# Antibody Fv variants against acylphosphatase

The target is acylphosphatase: MKQAQHFFISGRVQGVGFRWATCNRAIDLQLTGWVRNLSDGRVEVWAEGEALSLAHLAEWLKHGPSTARVEGLSESMVEAKNYKDFREIA

The starting binder, with VH and VL each numbered sequentially: VH: QVQLVQSGAEVKKPGASVKVSCKGSGYTISSYGMHWVRQAPGQRLEWIGEIYAEVYLEKYNQKFKGRVTLTVDISASTAYMELSSLRSEDTAVYYCARINDKLGALDIWGQGTLVTVSS VL: DVVMTQSPLSLPVTPGEPASISCRSSQSLREGRSNSYLNWYLQKPGQSPQLLIYGASNRFSGVPDRFSGSGSGTDFTLKISRVEAEDVGVYYCMQSDNDGLTFGQGTKVEIK

Co-folded model of the target and the binder:
Amino acid sequence: MKQAQHFFISGRVQGVGFRWATCNRAIDLQLTGWVRNLSDGRVEVWAEGEALSLAHLAEWLKHGPSTARVEGLSESMVEAKNYKDFREIA
Amino acid sequence: QVQLVQSGAEVKKPGASVKVSCKGSGYTISSYGMHWVRQAPGQRLEWIGEIYAEVYLEKYNQKFKGRVTLTVDISASTAYMELSSLRSEDTAVYYCARINDKLGALDIWGQGTLVTVSS
Amino acid sequence: DVVMTQSPLSLPVTPGEPASISCRSSQSLREGRSNSYLNWYLQKPGQSPQLLIYGASNRFSGVPDRFSGSGSGTDFTLKISRVEAEDVGVYYCMQSDNDGLTFGQGTKVEIK
């Protein structure tokens, strides 16, 4: 059963490879969606796939890559849009 | 070929609204973010906002929040920018431009639409 | 917001000579894999802007090889190895590292 979650990540999360690491993690978890930097300094993620894979992504996002310092994670369940891949967007 | 063609020049009075169209051809307009940028006489380029229909995103420069509305008519392959409560300082050339996510750049620009607000 | 600062703002050149334009961002545009979301545009007189360089150093399709971009982090440079008359106009850098695009002030290049 495909599910979707929407995340906002705050902290020192831009300029540290967060988007690229998120793409790699999501692809490994067979998730689709996207990731982007927000002008307020946060990272935004939309991910779709199996519930367990989404839970693993959410747990990973609490820490991010070793170069990041995650200070907060906001997540919500959302309606899947059936994205075909996982990519960075602007 | 991929191109963006905008509606013609407009002359407006202060307090009115203007709606500029941007018709895309040669690609699926909803699959790319569409940005709007303006340039007042002698000034730098100023970002207004983005609409990205496929990912259900709309973003606005806070300077214009409440006065600008971006929309897309997918069936007509046309993006629109509406700016309300016009002021003389809104006199500018308004551009639509497509962002190409693989490049991270505005790769296709419309020809521009001059909006003149007589004060 | 990410502030983009160009220098010089006016650049008179002699045809056939090199030109160099600097762009500095108020925050690093480096993404851990050396991908820099820094672009250069040329706006020729009476025309809309056109893309020259993306990713700090990649020439867009159809852009002559006399144009080159370099830099990373906060400091970027556009070079024209031999300026031609058709290169006159205003050059802008722009960051696309987040969902709020910002442009430099522009550098007006003109023949002296």
């Amino acid at each position: 059963m495909k599910q979707a979650q929407h995340f906002f990540i705050s902290g020192r999360v831009q300029g540290v490879g967060f988007r690229w690491a998120t793409c790699n993690r999501a692809i490994d978890l067979q998730l689709t969606g996207w990731v982007r930097n927000l002008s307020d300094g946060r990272v935004e993620v939309w991910a779709e796939g199996e519930a367990l894979s989404l839970a693993h992504l959410a747990e990973w996002l609490k820490h991010g890559p070793s170069t990041a310092r995650v200070e907060g994670l906001s997540e919500s369940m959302v309606e899947a849009k059936n994205y075909k891949d996982f990519r960075e967007i602007a | 070929q991929v191109q963006l063609v905008q509606s013609g020049a407009e002359v407006k009075k202060p307090g009115a609204s203007v709606k500029v169209s941007c018709k895309g051809s040669g690609y699926t307009i909803s699959s790319y973010g569409m940005h709007w940028v303006r340039q007042a006489p002698g000034q730098r380029l100023e970002w207004i906002g983005e609409i990205y229909a496929e990912v259900y995103l709309e973003k606005y420069n806070q300077k214009f929040k409440g006065r600008v509305t971006l929309t897309v008519d997918i069936s007509a392959s046309t993006a629109y920018m509406e700016l309300s409560s016009l002021r003389s300082e809104d006199t500018a050339v308004y551009y639509c431009a497509r962002i190409n996510d693989k490049l991270g750049a505005l790769d296709i620009w419309g020809q521009g639409t001059l909006v003149t607000v007589s004060s | 917001d990410v502030v983009m600062t160009q220098s010089p703002l006016s650049l008179p050149v002699t045809p056939g000579e090199p030109a160099s334009i600097s762009c500095r961002s108020s925050q690093s545009l480096r993404e851990g894999r050396s991908n820099s979301y820094l672009n250069w545009y040329l706006q020729k007189p009476g025309q809309s802007p056109q893309l020259l360089i993306y990713g700090a150093s990649n020439r867009f399709s159809g852009v002559p090889d006399r144009f080159s971009g370099s830099g990373s982090g906060t400091d970027f440079t556009l070079k024209i190895s031999r300026v031609e008359a058709e290169d006159v106009g205003v050059y802008y850098c722009m960051q696309s590292d987040n969902d709020g695009l910002t442009f430099g002030q522009g550098t007006k290049v003109e023949i002296k």

All structures here, and all verdicts on whether a substitution helps or harms binding, are computed rather than measured.

## 1. VH V55L

VH V55, in CDR-H2, rests against target W34 and Y83. Changing it to leucine is expected to enhance affinity greatly, and this design becomes the parent sequence. Leucine keeps both contacts and also reaches target I89, while VH D101 gains a salt bridge to target R87. The longer side chain probably fills this hydrophobic patch more completely.

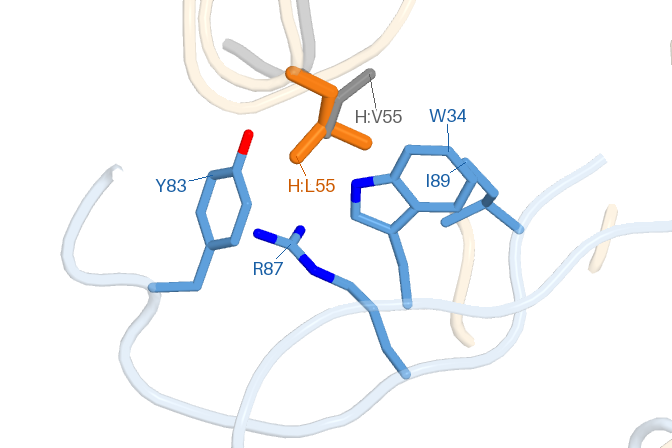
VH V55L, with the old side chain in gray, the new one in orange, and target W34, Y83, R87 and I89 in blue. These views use one predicted model apiece and draw its polar contacts as dashes; the text counts only contacts that most of the models share.

## 2. VH Y56D

Aspartate replaces VH Y56, a CDR-H2 residue lying against target K81. Predicted affinity falls sharply, so the tyrosine stays. Aspartate does form a salt bridge with K81, but an ion pair competing with water may be a poor trade for an aromatic ring along the lysine side chain.

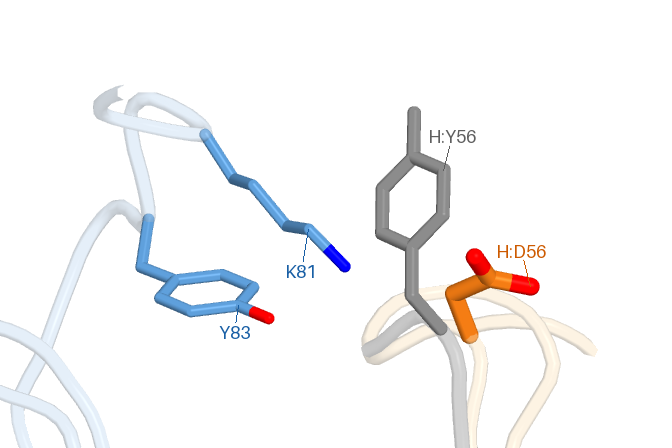
VH Y56D beside target K81 and Y83.

## 3. VL E31A

In CDR-L1, VL E31 contacts target G17 and R19, hydrogen-bonds to the F18 and R19 backbone, and pairs with the R19 charge. Alanine is expected to reduce affinity and is not kept. It only grazes target R19 and W20. VL R30 picks up target G15, while VH D101 loses its salt bridge. The missing carboxylate is the likely cost.

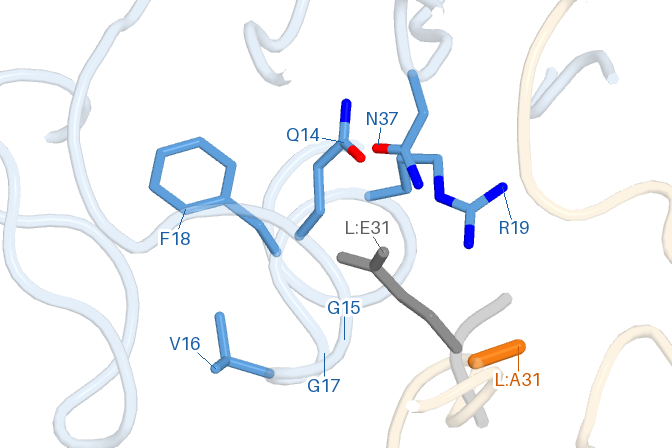
VL E31A with target Q14 through R19 and N37.

## 4. VH K59Y + VL R33V

VH K59 in CDR-H2 hydrogen-bonds to target S39, and VL R33 in CDR-L1 leans on target W20. Together, the substitutions are expected to reduce affinity substantially, and neither is retained. Both new residues preserve those contacts, and the VH L55 backbone gains a bond to target Y83. The penalty may arise elsewhere: VH D101 loses its salt bridge, and VL N98 and D99 lose packing against target S39 and R36, respectively.

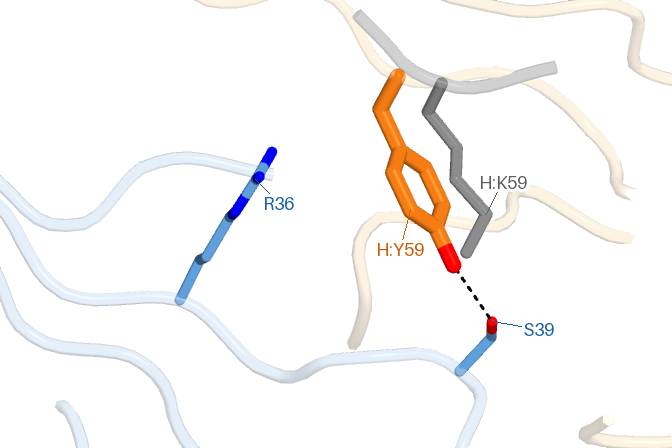
VH K59Y near target R36 and S39.

## 5. VH Y52L + VL Y37I

Two tyrosines become aliphatic. VH Y52 in CDR-H2 hydrogen-bonds to target R87, while VL Y37 in CDR-L1 sits against target R19 and E88 and bonds to the latter. A large drop in affinity is predicted, leaving the parent sequence unchanged. The complex cannot be modelled reliably. Losing the rings and hydroxyls plausibly matters, but the two effects cannot be separated.

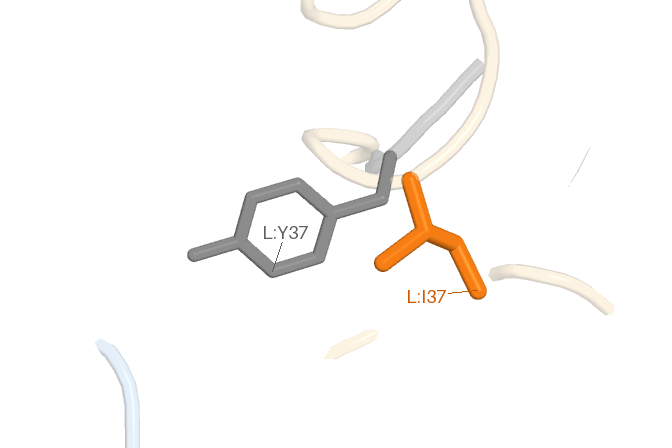
VL Y37I, with the old binder laid onto the new pose.

## 6. VL R33D + G100S

VL R33 touches target W20, whereas VL G100 in CDR-L3 has no consistent partner. This pair is expected to enhance affinity, and both substitutions join the parent sequence. The aspartate makes no lasting target contact, but the serine hydrogen-bonds to target S39. The benefit could come from that bond, from a more negative loop facing an arginine-rich site, or both.

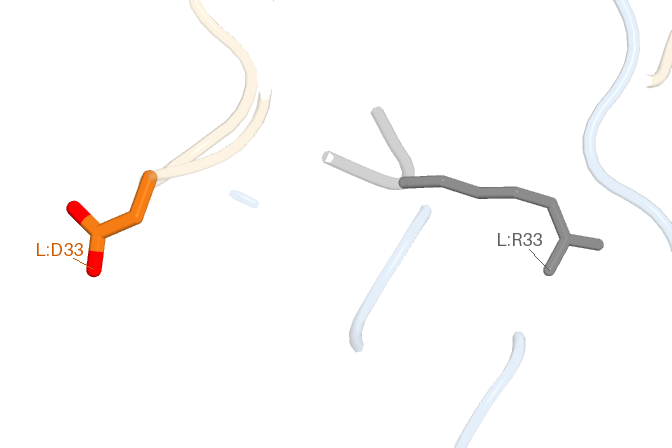
VL R33D, with the earlier binder superimposed on the new pose.

## 7. VL Y37N + D99N

VL Y37 engages target R19 and E88. VL D99, in CDR-L3, contacts target R36 and L38, forms a salt bridge with R36, and bonds to the N37 and S39 backbone. Asparagine at both positions is expected to reduce affinity severely and is set aside. No dependable pose emerges, so the lost ring and the lost charge both remain possible causes.

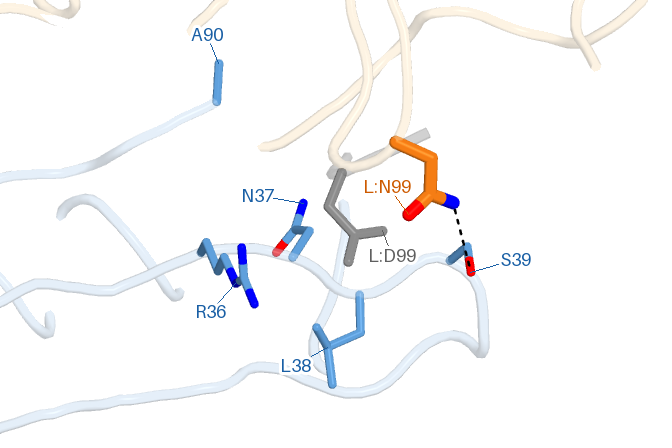
VL D99N with target R36, N37, L38, S39 and A90.

## 8. VL R30L + D97Y

VL R30 in CDR-L1 skims target G15. VL D97 in CDR-L3 forms a salt bridge with target R19 and bonds through its backbone to R19 and N37. Predicted affinity declines, and the pair is dropped. Leucine remains peripheral. Tyrosine keeps the backbone bonds, meets target Q14 and bonds to the G15 backbone, while VL E31 adds bonds to the same loop. These gains may not repay the lost salt bridge, although neither substitution is isolated.

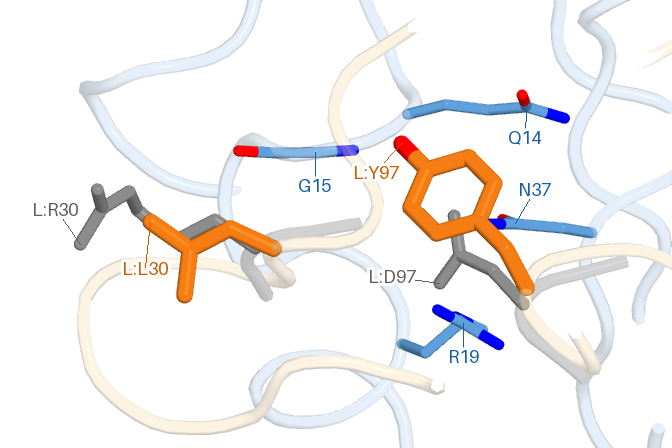
VL R30L + D97Y with target Q14, G15, R19 and N37.

## 9. VH Y52H

Histidine replaces the VH tyrosine that hydrogen-bonds to target R87. The change is expected to reduce affinity, so Y52 remains. Histidine hardly contacts R87, probably because it lacks tyrosine's reach. VH D101 also stops packing against R87, and the VH E54 backbone loses a bond to target Y83.

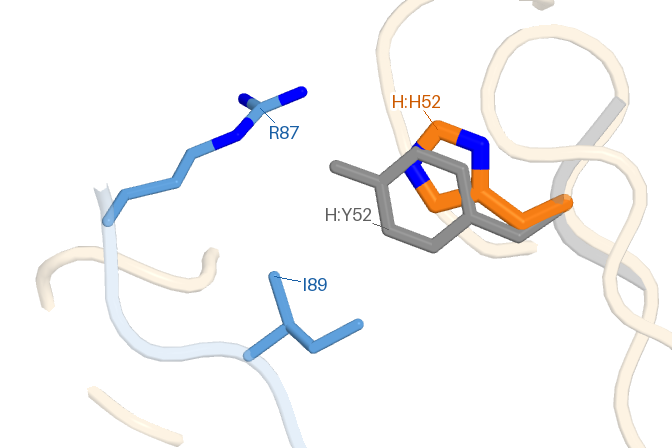
VH Y52H beside target R87 and I89.

## 10. VH L57Y

VH L57 in CDR-H2 nestles against target W34 and R36. With tyrosine here, modelled affinity is much lower, and the parent sequence stands. The ring retains only R36. VL D97 gains a bond to target N37, but the VL D99 salt bridge and VH E54 backbone bond disappear. Tyrosine seems too bulky to sit as leucine does.

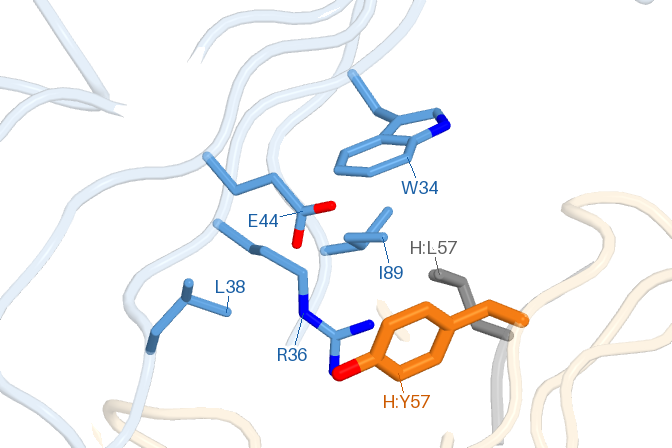
VH L57Y among target W34, R36, L38, E44 and I89.

## 11. VH L55F + VL G32Y

VH L55 covers target W34, Y83 and I89, and VL G32 in CDR-L1 lightly brushes target G15, V16 and G17. Making both aromatic is expected to reduce affinity markedly, and neither change goes forward. The binder's placement is too uncertain to assign contacts, though crowding at either site is plausible.

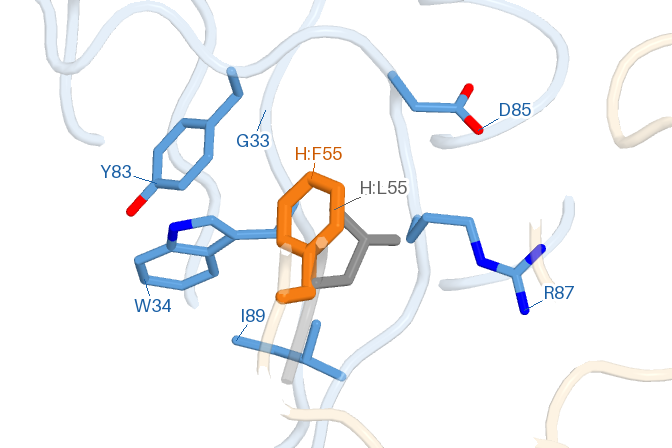
VH L55F near target W34, Y83, R87 and I89, with the old binder overlaid on the new pose.

## 12. VH L55M

Methionine takes the place of VH L55 against target W34, Y83 and I89. Lower affinity is predicted, so leucine is kept. Methionine holds W34 and Y83, adds a backbone bond to Y83, and exchanges I89 for R87. VH E54, VH K59 and VL D99 each lose a polar interaction. Leucine's length and branching apparently suit this patch better than a flexible straight chain.

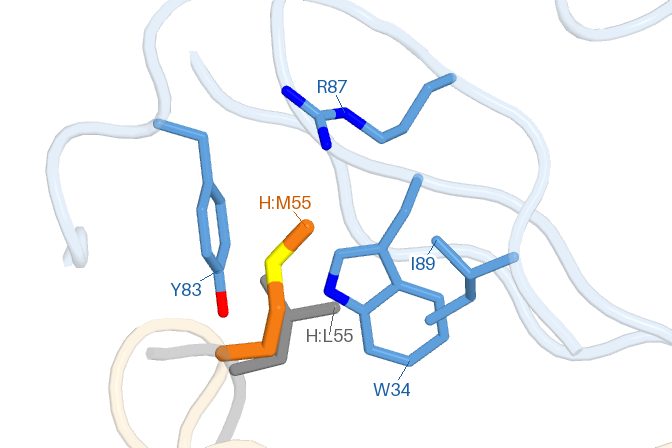
VH L55M with target W34, Y83, R87 and I89.

## 13. VL Y37Q

VL Y37, which lies against target R19 and hydrogen-bonds to E88, becomes glutamine. This alone is expected to reduce affinity greatly and is not adopted. There is no trustworthy pose to inspect. Since glutamine can also donate hydrogen bonds, tyrosine's ring and reach are probably what it fails to replace.

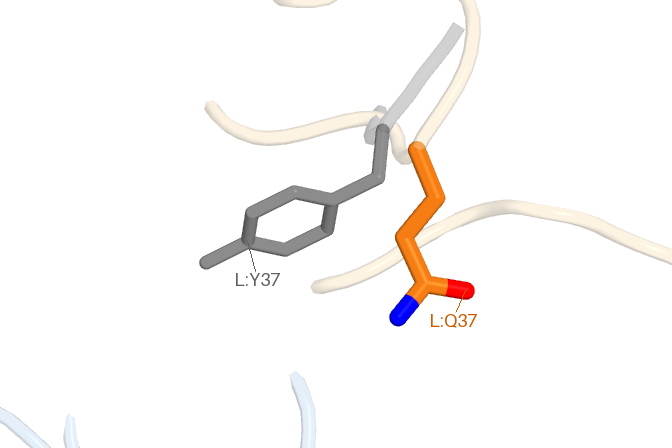
VL Y37Q, with the previous binder aligned to the new pose.

## 14. VH D101I

In CDR-H3, VH D101 contacts target R87 and I89 and forms a salt bridge with R87. Isoleucine brings a steep predicted loss of affinity and is discarded. It makes only glancing contact with target R87, E88 and I89, and VH E54, L55 and K59 each lose an interaction. The aspartate may help seat the neighboring CDR-H2 loop as well.

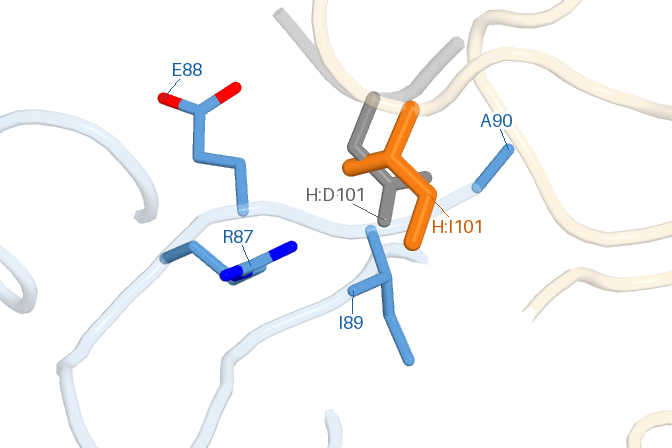
VH D101I beside target R87, E88, I89 and A90.

## 15. VL G32L

Leucine adds a side chain at VL G32, on the fringe of target G15, V16 and G17. It is expected to reduce affinity strongly, so glycine stays. Leucine scarcely reaches target G15, R19 and N37, while VL E31 loses its packing against G17 and VH E54 and D101 also lose contacts. The loop likely needs glycine's small size or backbone freedom.

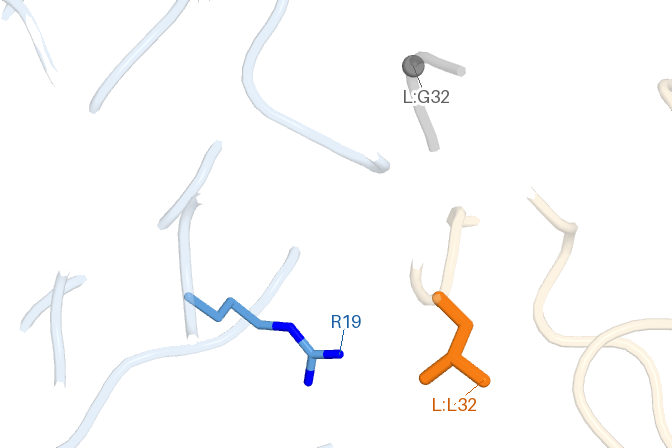
VL G32L near target R19, with the old binder laid onto the new pose.

## 16. VL R30S

VL R30, only marginally in contact with target G15, becomes serine. The substitution is expected to enhance affinity and enters the parent sequence. Serine is just as peripheral, but neighboring VL E31 gains a bond to the target G17 backbone. It gives up its packing and backbone bond at target R19 while keeping the salt bridge. These contacts do not clearly explain the gain; removing positive charge near R19 may contribute.

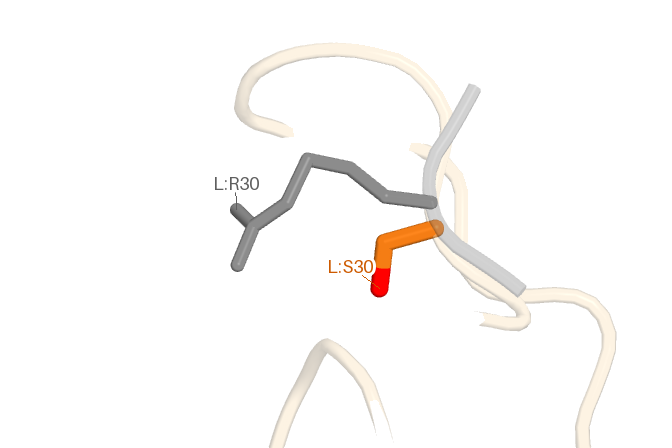
A close view of VL R30S.

## 17. VL E31L

VL E31 now lies against target G15 and G17, bonds to the G17 backbone and pairs with R19. With leucine, computed affinity drops far below that of the parent sequence, which is retained. The pose is unresolved, but leucine, like alanine, cannot supply the carboxylate's polar interactions, which probably explains both losses.

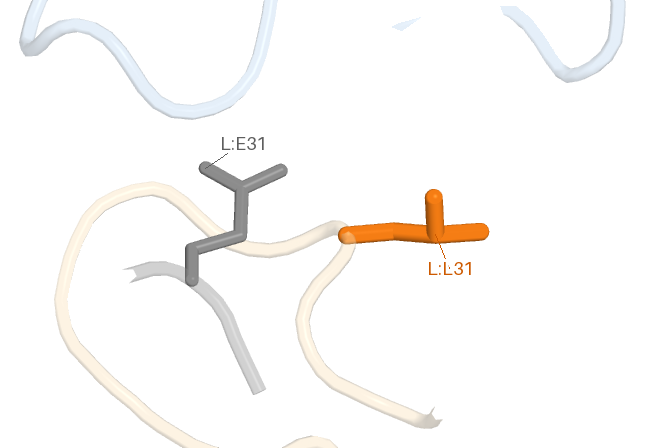
VL E31L, with the earlier binder superimposed on the new pose.

## What the predictions favor

The highest-ranked design carries VH V55L and VL R30S + R33D + G100S, and is expected to bind much more strongly than the starting binder.

Its sequence: VH: QVQLVQSGAEVKKPGASVKVSCKGSGYTISSYGMHWVRQAPGQRLEWIGEIYAELYLEKYNQKFKGRVTLTVDISASTAYMELSSLRSEDTAVYYCARINDKLGALDIWGQGTLVTVSS VL: DVVMTQSPLSLPVTPGEPASISCRSSQSLSEGDSNSYLNWYLQKPGQSPQLLIYGASNRFSGVPDRFSGSGSGTDFTLKISRVEAEDVGVYYCMQSDNDSLTFGQGTKVEIK

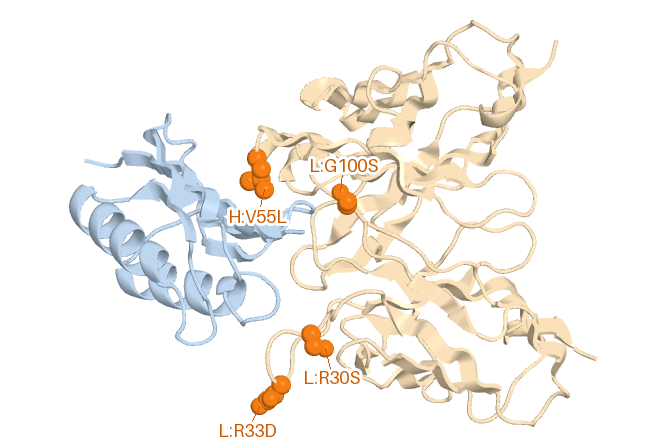
The whole final complex, with the target in pale blue, the binder in pale orange, and side chains that differ from the start as orange spheres.

Around target W34, the predictions favor closely fitted aliphatic side chains: leucine at VH 55, reaching target Y83 and I89, and leucine at VH 57, reaching target R36. Tyrosines are preferred against long charged side chains, with VH Y52 at target R87, VH Y56 at K81, and VL Y37 at R19 and E88.

The target's arginines favor acidic partners, namely VH D101 for R87 and VL E31 and D97 for R19. VL N98, D99 and S100 provide compact polar contacts along target R36 to S39, aided by VH K59. Evidence at VH 59 and VL 33, 97, 99 and 100 comes only from paired substitutions, and VL 98 is never varied.

On either side of VL E31, small residues fare best: serine at 30 and glycine at 32. The predictions argue against adding bulk at VL 32 or VH 57, replacing interface carboxylates with hydrophobic groups, or giving up a contacting tyrosine, even for a new salt bridge.